# Side-chain requirements of a minibinder for a Microviridae nonstructural protein

This site on a nonstructural protein from Microviridae sp. poses a problem of mixed chemistry. Small nonpolar side chains lie among acidic and basic ones on a helix, next to a strand, a short helical turn and a loop. A binder must cover the nonpolar surface while leaving the polar groups access to water or to suitable partners.

Target sequence: MKLRIYTVYDSKAEAFLPPFNAGNDALAVRSCADCLKEDTHPFARHPDDYTLFKLGEWDDTTAVYELVTPPRNLGIIGSFGDPVDSIHRIVPMKGAA

Starting binder, 63 residues: SEFEELFAYAESLVDEYGRTGDLEAFRRSAEELKRRIERSGVSDSDKRILKNYLSFQVRLAAS

The two are predicted to dock like this:
């Protein structure tokens, strides 16, 4: 089975959070969007500061990572679950090396 | 699930744009997919995620 590997970039800390797994990109996006419903969650408190990236896959039968280079930008997390009138908060990620 | 299938289709449009560089084709396909998303049986919250993802990716491509 291949697990998909993700991380979140915190633009204020200038660092990536510890990576996490999800079954696919859609589920990773939804789980981040669900955090927006929790008023005290950092993603909800700072909706423009966090960007979701896909790092690649991990095969549990061979223990091999298959990384995407560069990481795939899936979007700023605040843009996933807000009302349509918040569309002005969608800001492209700059500086991908 | 239908949400996962629609998201994968949205990603395939992004990938096609990455191969062709054809921004107008990407915009047209994204708008067609938004209409398909609206007709779908996924929740209103899932429809929002899908449409906002597409809008973000089109804006990123255009920048």
């Amino acid at each position: 089975m291949k697990l998909r590997i993700y991380t979140v970039y915190d633009s204020k800390a200038e660092a990536f959070l510890p990576p996490f797994n999800a079954g696919n990109d859609a589920l990773a996006v939804r789980s981040c969007a669900d955090c927006l419903k929790e008023d005290t969650h950092p993603f909800a408190r700072h909706p423009d500061d966090y960007t979701l990236f896909k790092l690649g896959e991990w095969d549990d039968t061979t223990a091999v990572y298959e990384l995407v280079t560069p990481p795939r930008n899936l979007g700023i997390i605040g843009s996933f679950g807000d009302p349509v009138d918040s569309i002005h908060r969608i800001v492209p990620m700059k500086g991908a090396a | 699930s239908e949400f996962e299938e629609l998201f994968a289709y949205a990603e395939s449009l992004v990938d096609e744009y990455g191969r062709t560089g054809d921004l107008e084709a990407f915009r047209r396909s994204a708008e067609e997919l938004k209409r398909r998303i609206e007709r779908s049986g996924v929740s209103d919250s899932d429809k929002r995620i899908l449409k906002n993802y597409l809008s973000f990716q089109v804006r990123l491509a255009a920048s």

All structures and binding effects described here are computed, and however reasonable they seem, none has been measured.

The starting binder engages the target through helices 1 and 3. Each candidate is made from, and compared with, the incumbent, meaning the best design up to that point.

## 1. E4K and R48Q

Together, E4K and R48Q are expected to reduce affinity greatly. In the incumbent, E4 on helix 1 hydrogen-bonds to target N24 and rests against N24 and L27, while R48 on helix 3 grazes target F80 and D82. The candidate cannot be placed reliably on the target. Charge reversal at the more engaged position is a plausible cause, but the mutations are not separated, and neither is kept.

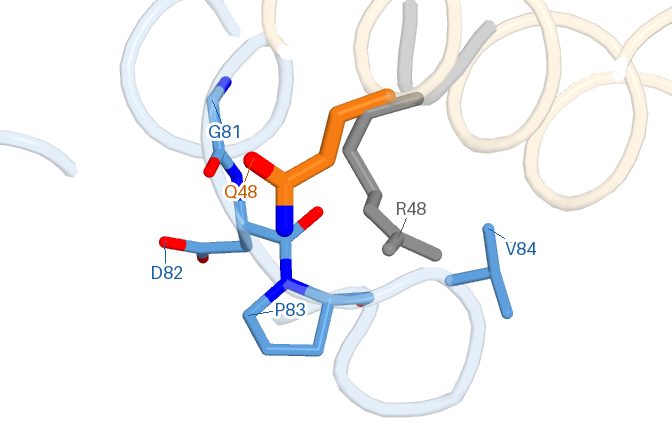
R48Q near target G81, D82, P83 and V84, with the old side chain in gray, the new one in orange and target residues in blue. Only one of the repeated predictions is pictured each time, with dashes for its possible hydrogen bonds; the text goes by what most predictions agree on, which may be fewer bonds.

## 2. E4P

Reduced affinity is predicted for E4P, so the starting design stays. Proline makes only glancing contact with target A26 and cannot reproduce the glutamate's hydrogen bond to target N24. Elsewhere, binder I49 loses contact with target R30. New interactions, including a salt bridge from binder K34 to target D85, apparently fail to compensate.

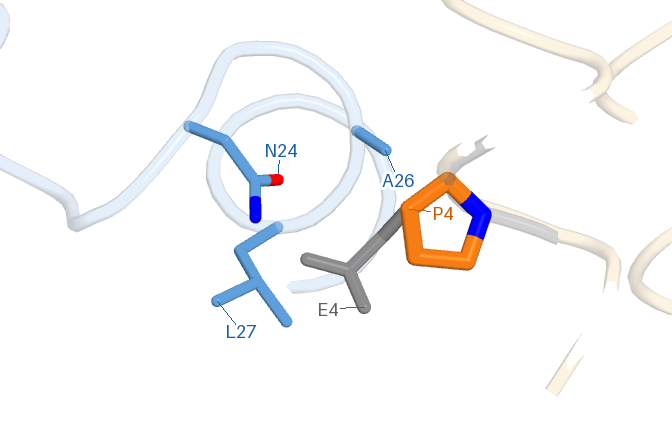
E4P with target N24, A26 and L27.

## 3. D15W

D15W is expected to reduce affinity and is discarded. The aspartate on helix 1 forms a salt bridge with target R72, whereas tryptophan finds no lasting partner. An indole ring can stack against arginine in principle, but here charge pairing seems more useful than added bulk.

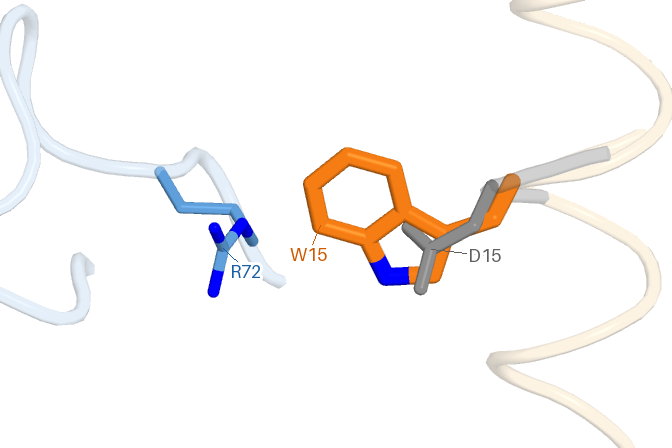
D15W beside target R72.

## 4. F3Y and S45D

The combination of F3Y and S45D is expected to enhance affinity, and this candidate becomes the incumbent. On helix 1, tyrosine preserves the ring's packing against target A26 and R30 and adds a hydrogen bond to the A26 backbone. On helix 3, aspartate turns a marginal contact with target K37 into a salt bridge. Each supplies a complementary polar group, although this comparison cannot apportion the benefit.

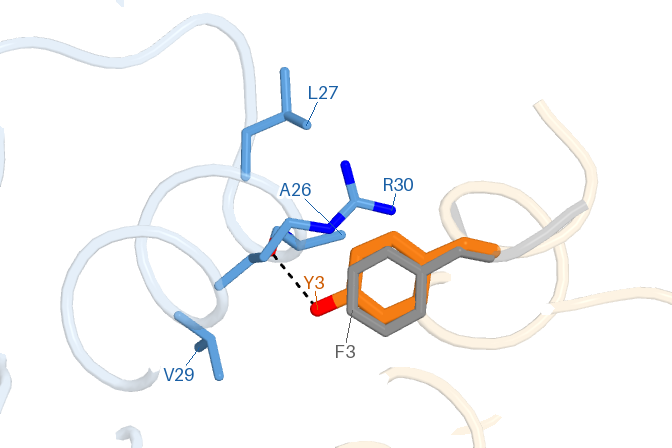
F3Y among target A26, L27, V29 and R30.

## 5. Y3L

With Y3L, predicted affinity falls sharply, and tyrosine is retained. The incumbent's ring lies against target A26 and R30 and presents its hydroxyl to the backbone, but no dependable bound arrangement emerges with leucine. Hydrophobicity alone appears insufficient, perhaps because leucine lacks the ring's reach and flat face.

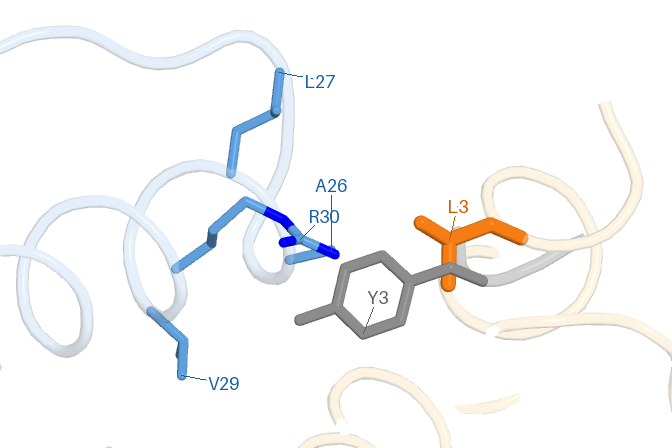
Y3L with target A26, L27, V29 and R30.

## 6. Y3F

The reversion Y3F is expected to reduce affinity and is not adopted. Phenylalanine still covers target A26 and R30, but the hydrogen bond to the A26 backbone disappears. Because binder D45 remains, this candidate isolates the tyrosine hydroxyl and supports a contribution from its bond. The separate value of D45 is unresolved.

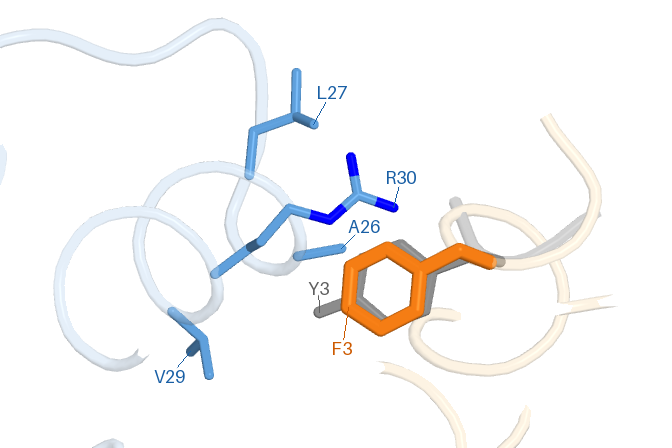
Y3F beside target A26, L27, V29 and R30.

## 7. G18L

Enhanced affinity is predicted for G18L, which is carried forward. The glycine, late in helix 1, has no persistent target contact, and leucine merely brushes target R72. Elsewhere, binder N52 gains a hydrogen bond to the target D82 backbone and binder L60 settles against target N73, while binder R48 loses its packing with D82. The benefit may be indirect, since leucine favors helical structure more than glycine does.

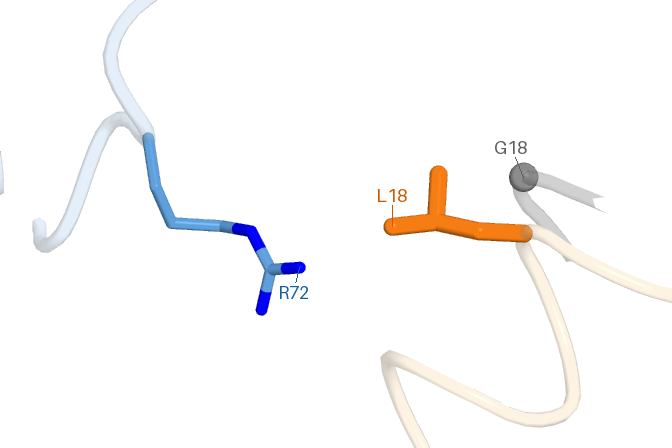
G18L near target R72.

## 8. E4D

Shortening the side chain through E4D is expected to reduce affinity, so glutamate stays. Aspartate retains the charge but gives up the hydrogen bond to target N24 and only skims N24, A26 and L27. Binder N52 also exchanges its bond to target D82 for contact with F80. Position 4 thus seems to need glutamate's reach, with negative charge alone being inadequate.

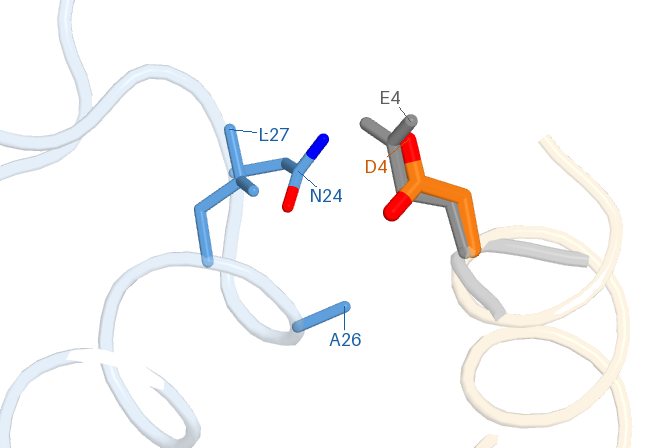
E4D with target N24, A26 and L27.

## 9. Y3E

Y3E brings a large reduction in expected affinity and is rejected. The ring that covers target A26 and R30 is gone, and the candidate has no well-defined binding mode. Although glutamate might seem a natural partner for R30, the result suggests that a flexible acid cannot replace aromatic packing here.

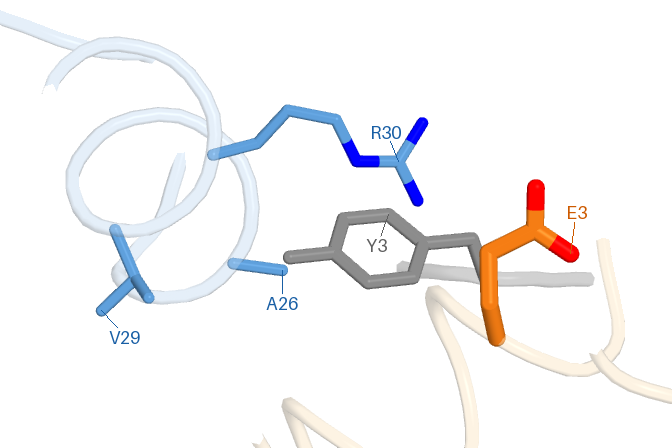
Y3E near target A26, V29 and R30.

## 10. F56N

F56N is expected to leave affinity about unchanged, and the incumbent stands. Phenylalanine on helix 3 lies across target N73, G75, I76 and I90. Asparagine instead hydrogen-bonds to target S79, while binder K51 gains contact with target V84. These interactions may offset the lost packing, so an aromatic ring appears replaceable at this position.

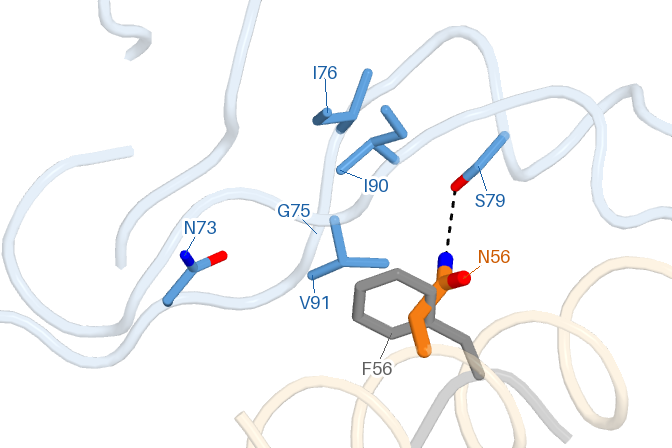
F56N among target N73, G75, I76, S79, I90 and V91.

## 11. Y3F

Repeated in the design carrying L18, Y3F is again predicted to reduce affinity. The ring still meets target A26 and R30 without the backbone hydrogen bond, and added packing between binder E4 and target N24 apparently does not make up the difference. Tyrosine stays, with its hydroxyl now favored in two backgrounds.

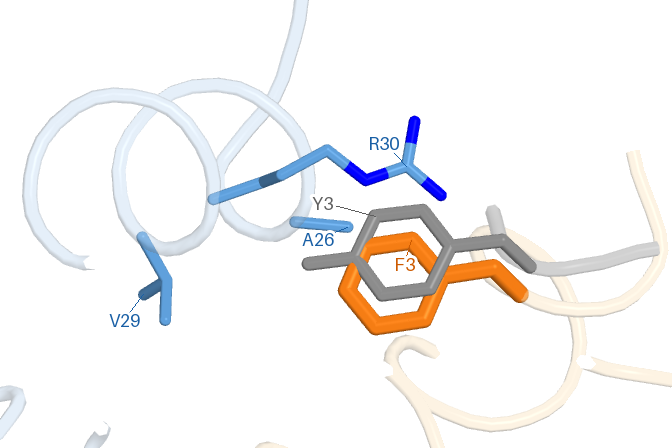
Y3F with target A26, V29 and R30.

## 12. F56S

For F56S, the expectation is reduced affinity, and phenylalanine is kept. Serine surrenders the packing against target N73, G75, I76 and I90 and scarcely reaches S79, although binder E4 and N52 gain contact with target N24 and F80, respectively. Comparison with asparagine suggests that losing the ring is tolerable when a hydrogen bond replaces it, and that serine is too short to provide one.

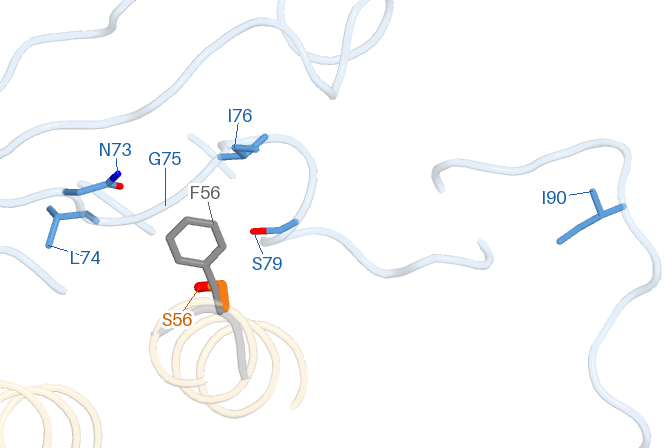
F56S among target N73, L74, G75, I76, S79 and I90.

## 13. E11K

The charge reversal E11K is expected to reduce affinity severely and is not retained. Glutamate on helix 1 sits against target D25, an apparently unfavorable pairing of acids. Lysine maintains that contact but brings its positive charge near target K54 and R72. Repulsion from these basic residues probably outweighs any relief at D25, illustrating why a charge must be judged against its whole neighborhood.

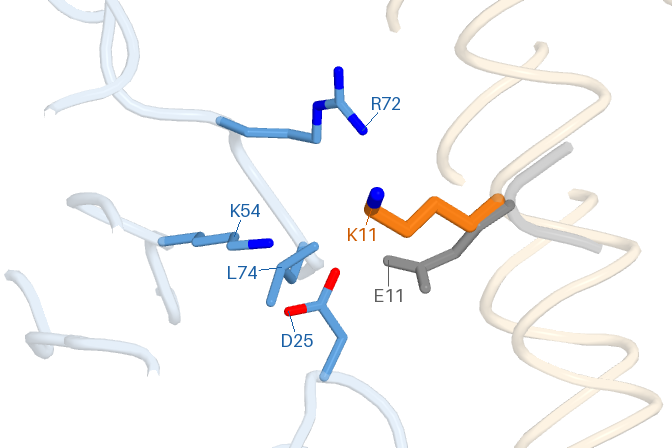
E11K with target D25, K54, R72 and L74.

## 14. R27A

R27A is expected to enhance affinity and joins the incumbent. Neither arginine nor alanine at this helix 2 position makes sustained contact with the target. Elsewhere, binder E4 gains packing against target N24, and binder K51 against target V84. A change in net charge or helix packing could be involved, but the local contacts do not explain the result.

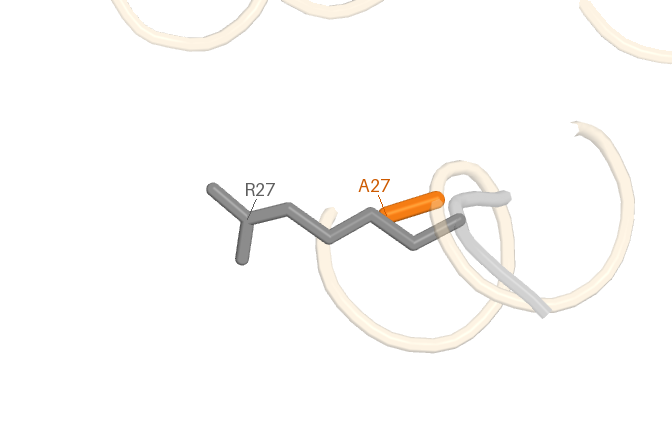
R27A, with no target residue near enough to be shown.

## 15. F7Y and I49W

A steep reduction in affinity is predicted when F7Y and I49W are combined, and both are dropped. In the incumbent, F7 on helix 1 fits against target D25, A26 and V29, while I49 on helix 3 meets target R30 and A33. The candidate yields no trustworthy complex. The larger side chains may crowd the target helix, but either mutation, or both, could be responsible.

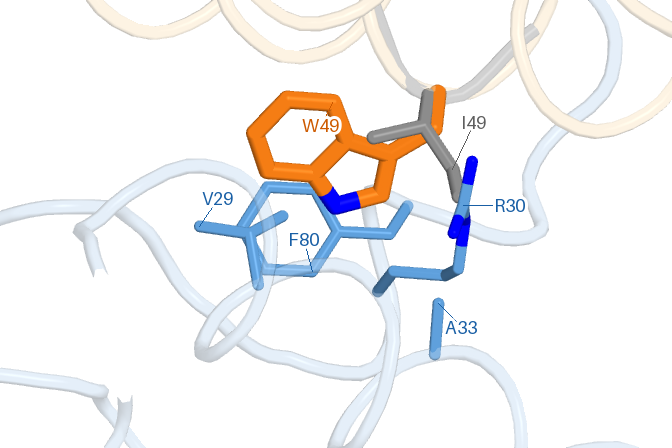
I49W near target V29, R30, A33 and F80, with the candidate superimposed on the earlier design's pose.

## 16. Y3V

Y3V is expected to reduce affinity greatly, leaving the incumbent in place. Tyrosine's packing against target A26 and R30 and its backbone hydrogen bond give way to an uncertain binding geometry. Valine is short and its branching suits helices poorly, but the similar results with leucine and glutamate point to the missing ring as the common cause.

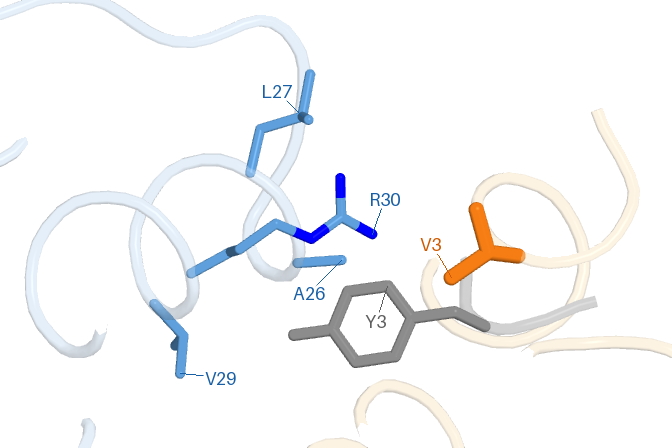
Y3V beside target A26, L27, V29 and R30.

## 17. R48M and R59F

Pairing R48M with R59F on helix 3 reduces predicted affinity, so both arginines remain. At position 48, methionine keeps contact with target G81 but not V84. At position 59, phenylalanine meets target I90, replacing arginine's packing and backbone hydrogen bond with target I87. Binder K51 also loses target V84, while binder N52 gains target F80. A looser hold on the loop may explain the outcome, though neither mutation is isolated.

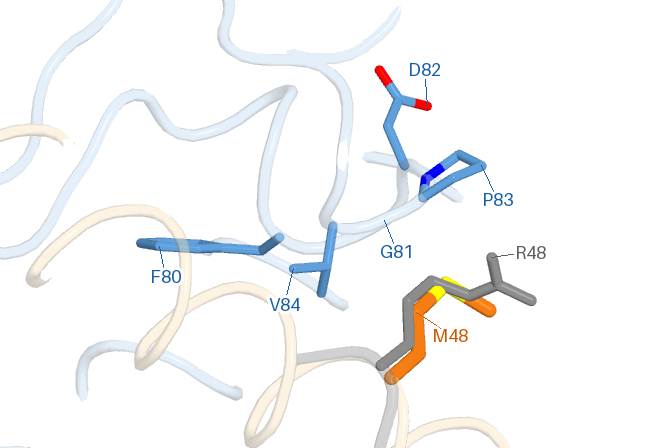
R48M with target F80, G81, D82, P83 and V84.

## 18. F7L

Much reduced affinity is expected from F7L, which is set aside. Phenylalanine spans target D25, A26 and V29, whereas the leucine candidate cannot be positioned with any certainty. The broad ring probably covers this part of the target helix in a way that a smaller, branched side chain cannot.

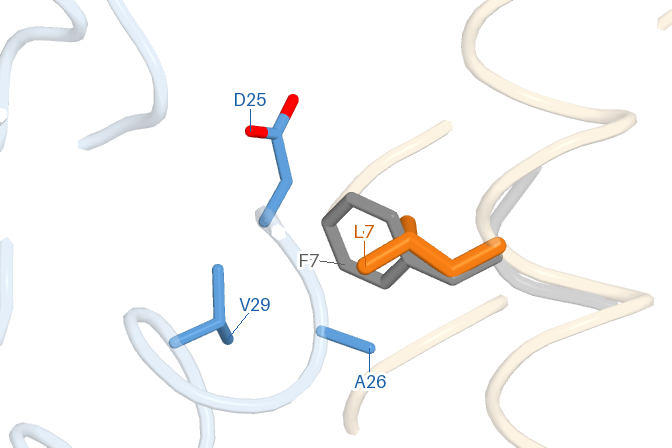
F7L near target D25, A26 and V29.

## The resulting design

The best design is candidate 14, which carries F3Y, G18L, R27A and S45D. Its predicted affinity is greatly enhanced over that of the starting binder, and its interface is modelled with confidence.

Final sequence: SEYEELFAYAESLVDEYLRTGDLEAFARSAEELKRRIERSGVSDDDKRILKNYLSFQVRLAAS

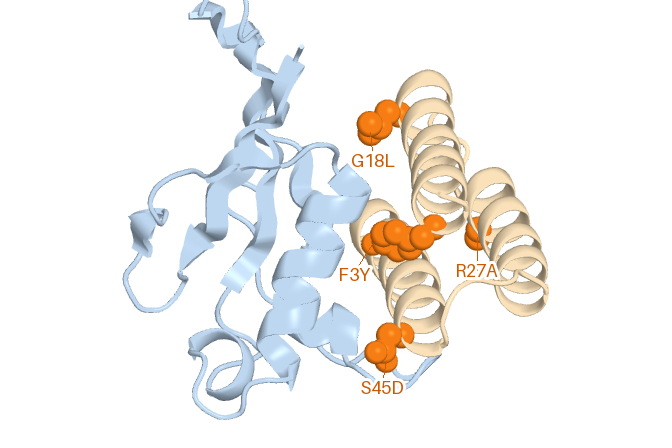
The final complex, with the target in pale blue, the binder in pale orange and side chains that differ from the start as orange spheres.

## What the target wants from a binder

The predictions favor aromatic residues on binder helix 1 against the target helix around A26, V29 and R30. Binder position 3 does best with tyrosine, which combines packing with a backbone hydrogen bond, and position 7 prefers phenylalanine to leucine. Acidic binder residues accompany these rings: E4 reaches target N24, D15 pairs with target R72, and E11 is strongly preferred to lysine despite its proximity to target D25.

On binder helix 3, the favored design pairs D45 with target K37 and D46 with target R30, and places I49 against target R30 and A33. Binder R48, K51, N52 and R59 engage the target stretch from S79 to I87, although none of these helix 3 residues is tested alone. Position 56 accepts either phenylalanine for packing or asparagine for hydrogen bonding. Outside the main interface, binder L18 and A27 are favored, possibly for indirect reasons.

The predictions most strongly disfavor leucine, valine or glutamate at binder position 3, leucine at 7, lysine at 11, and the pairs F7Y with I49W and E4K with R48Q. They also argue against proline or aspartate at 4, tryptophan at 15, serine at 56, and replacing R48 and R59 together with nonpolar residues.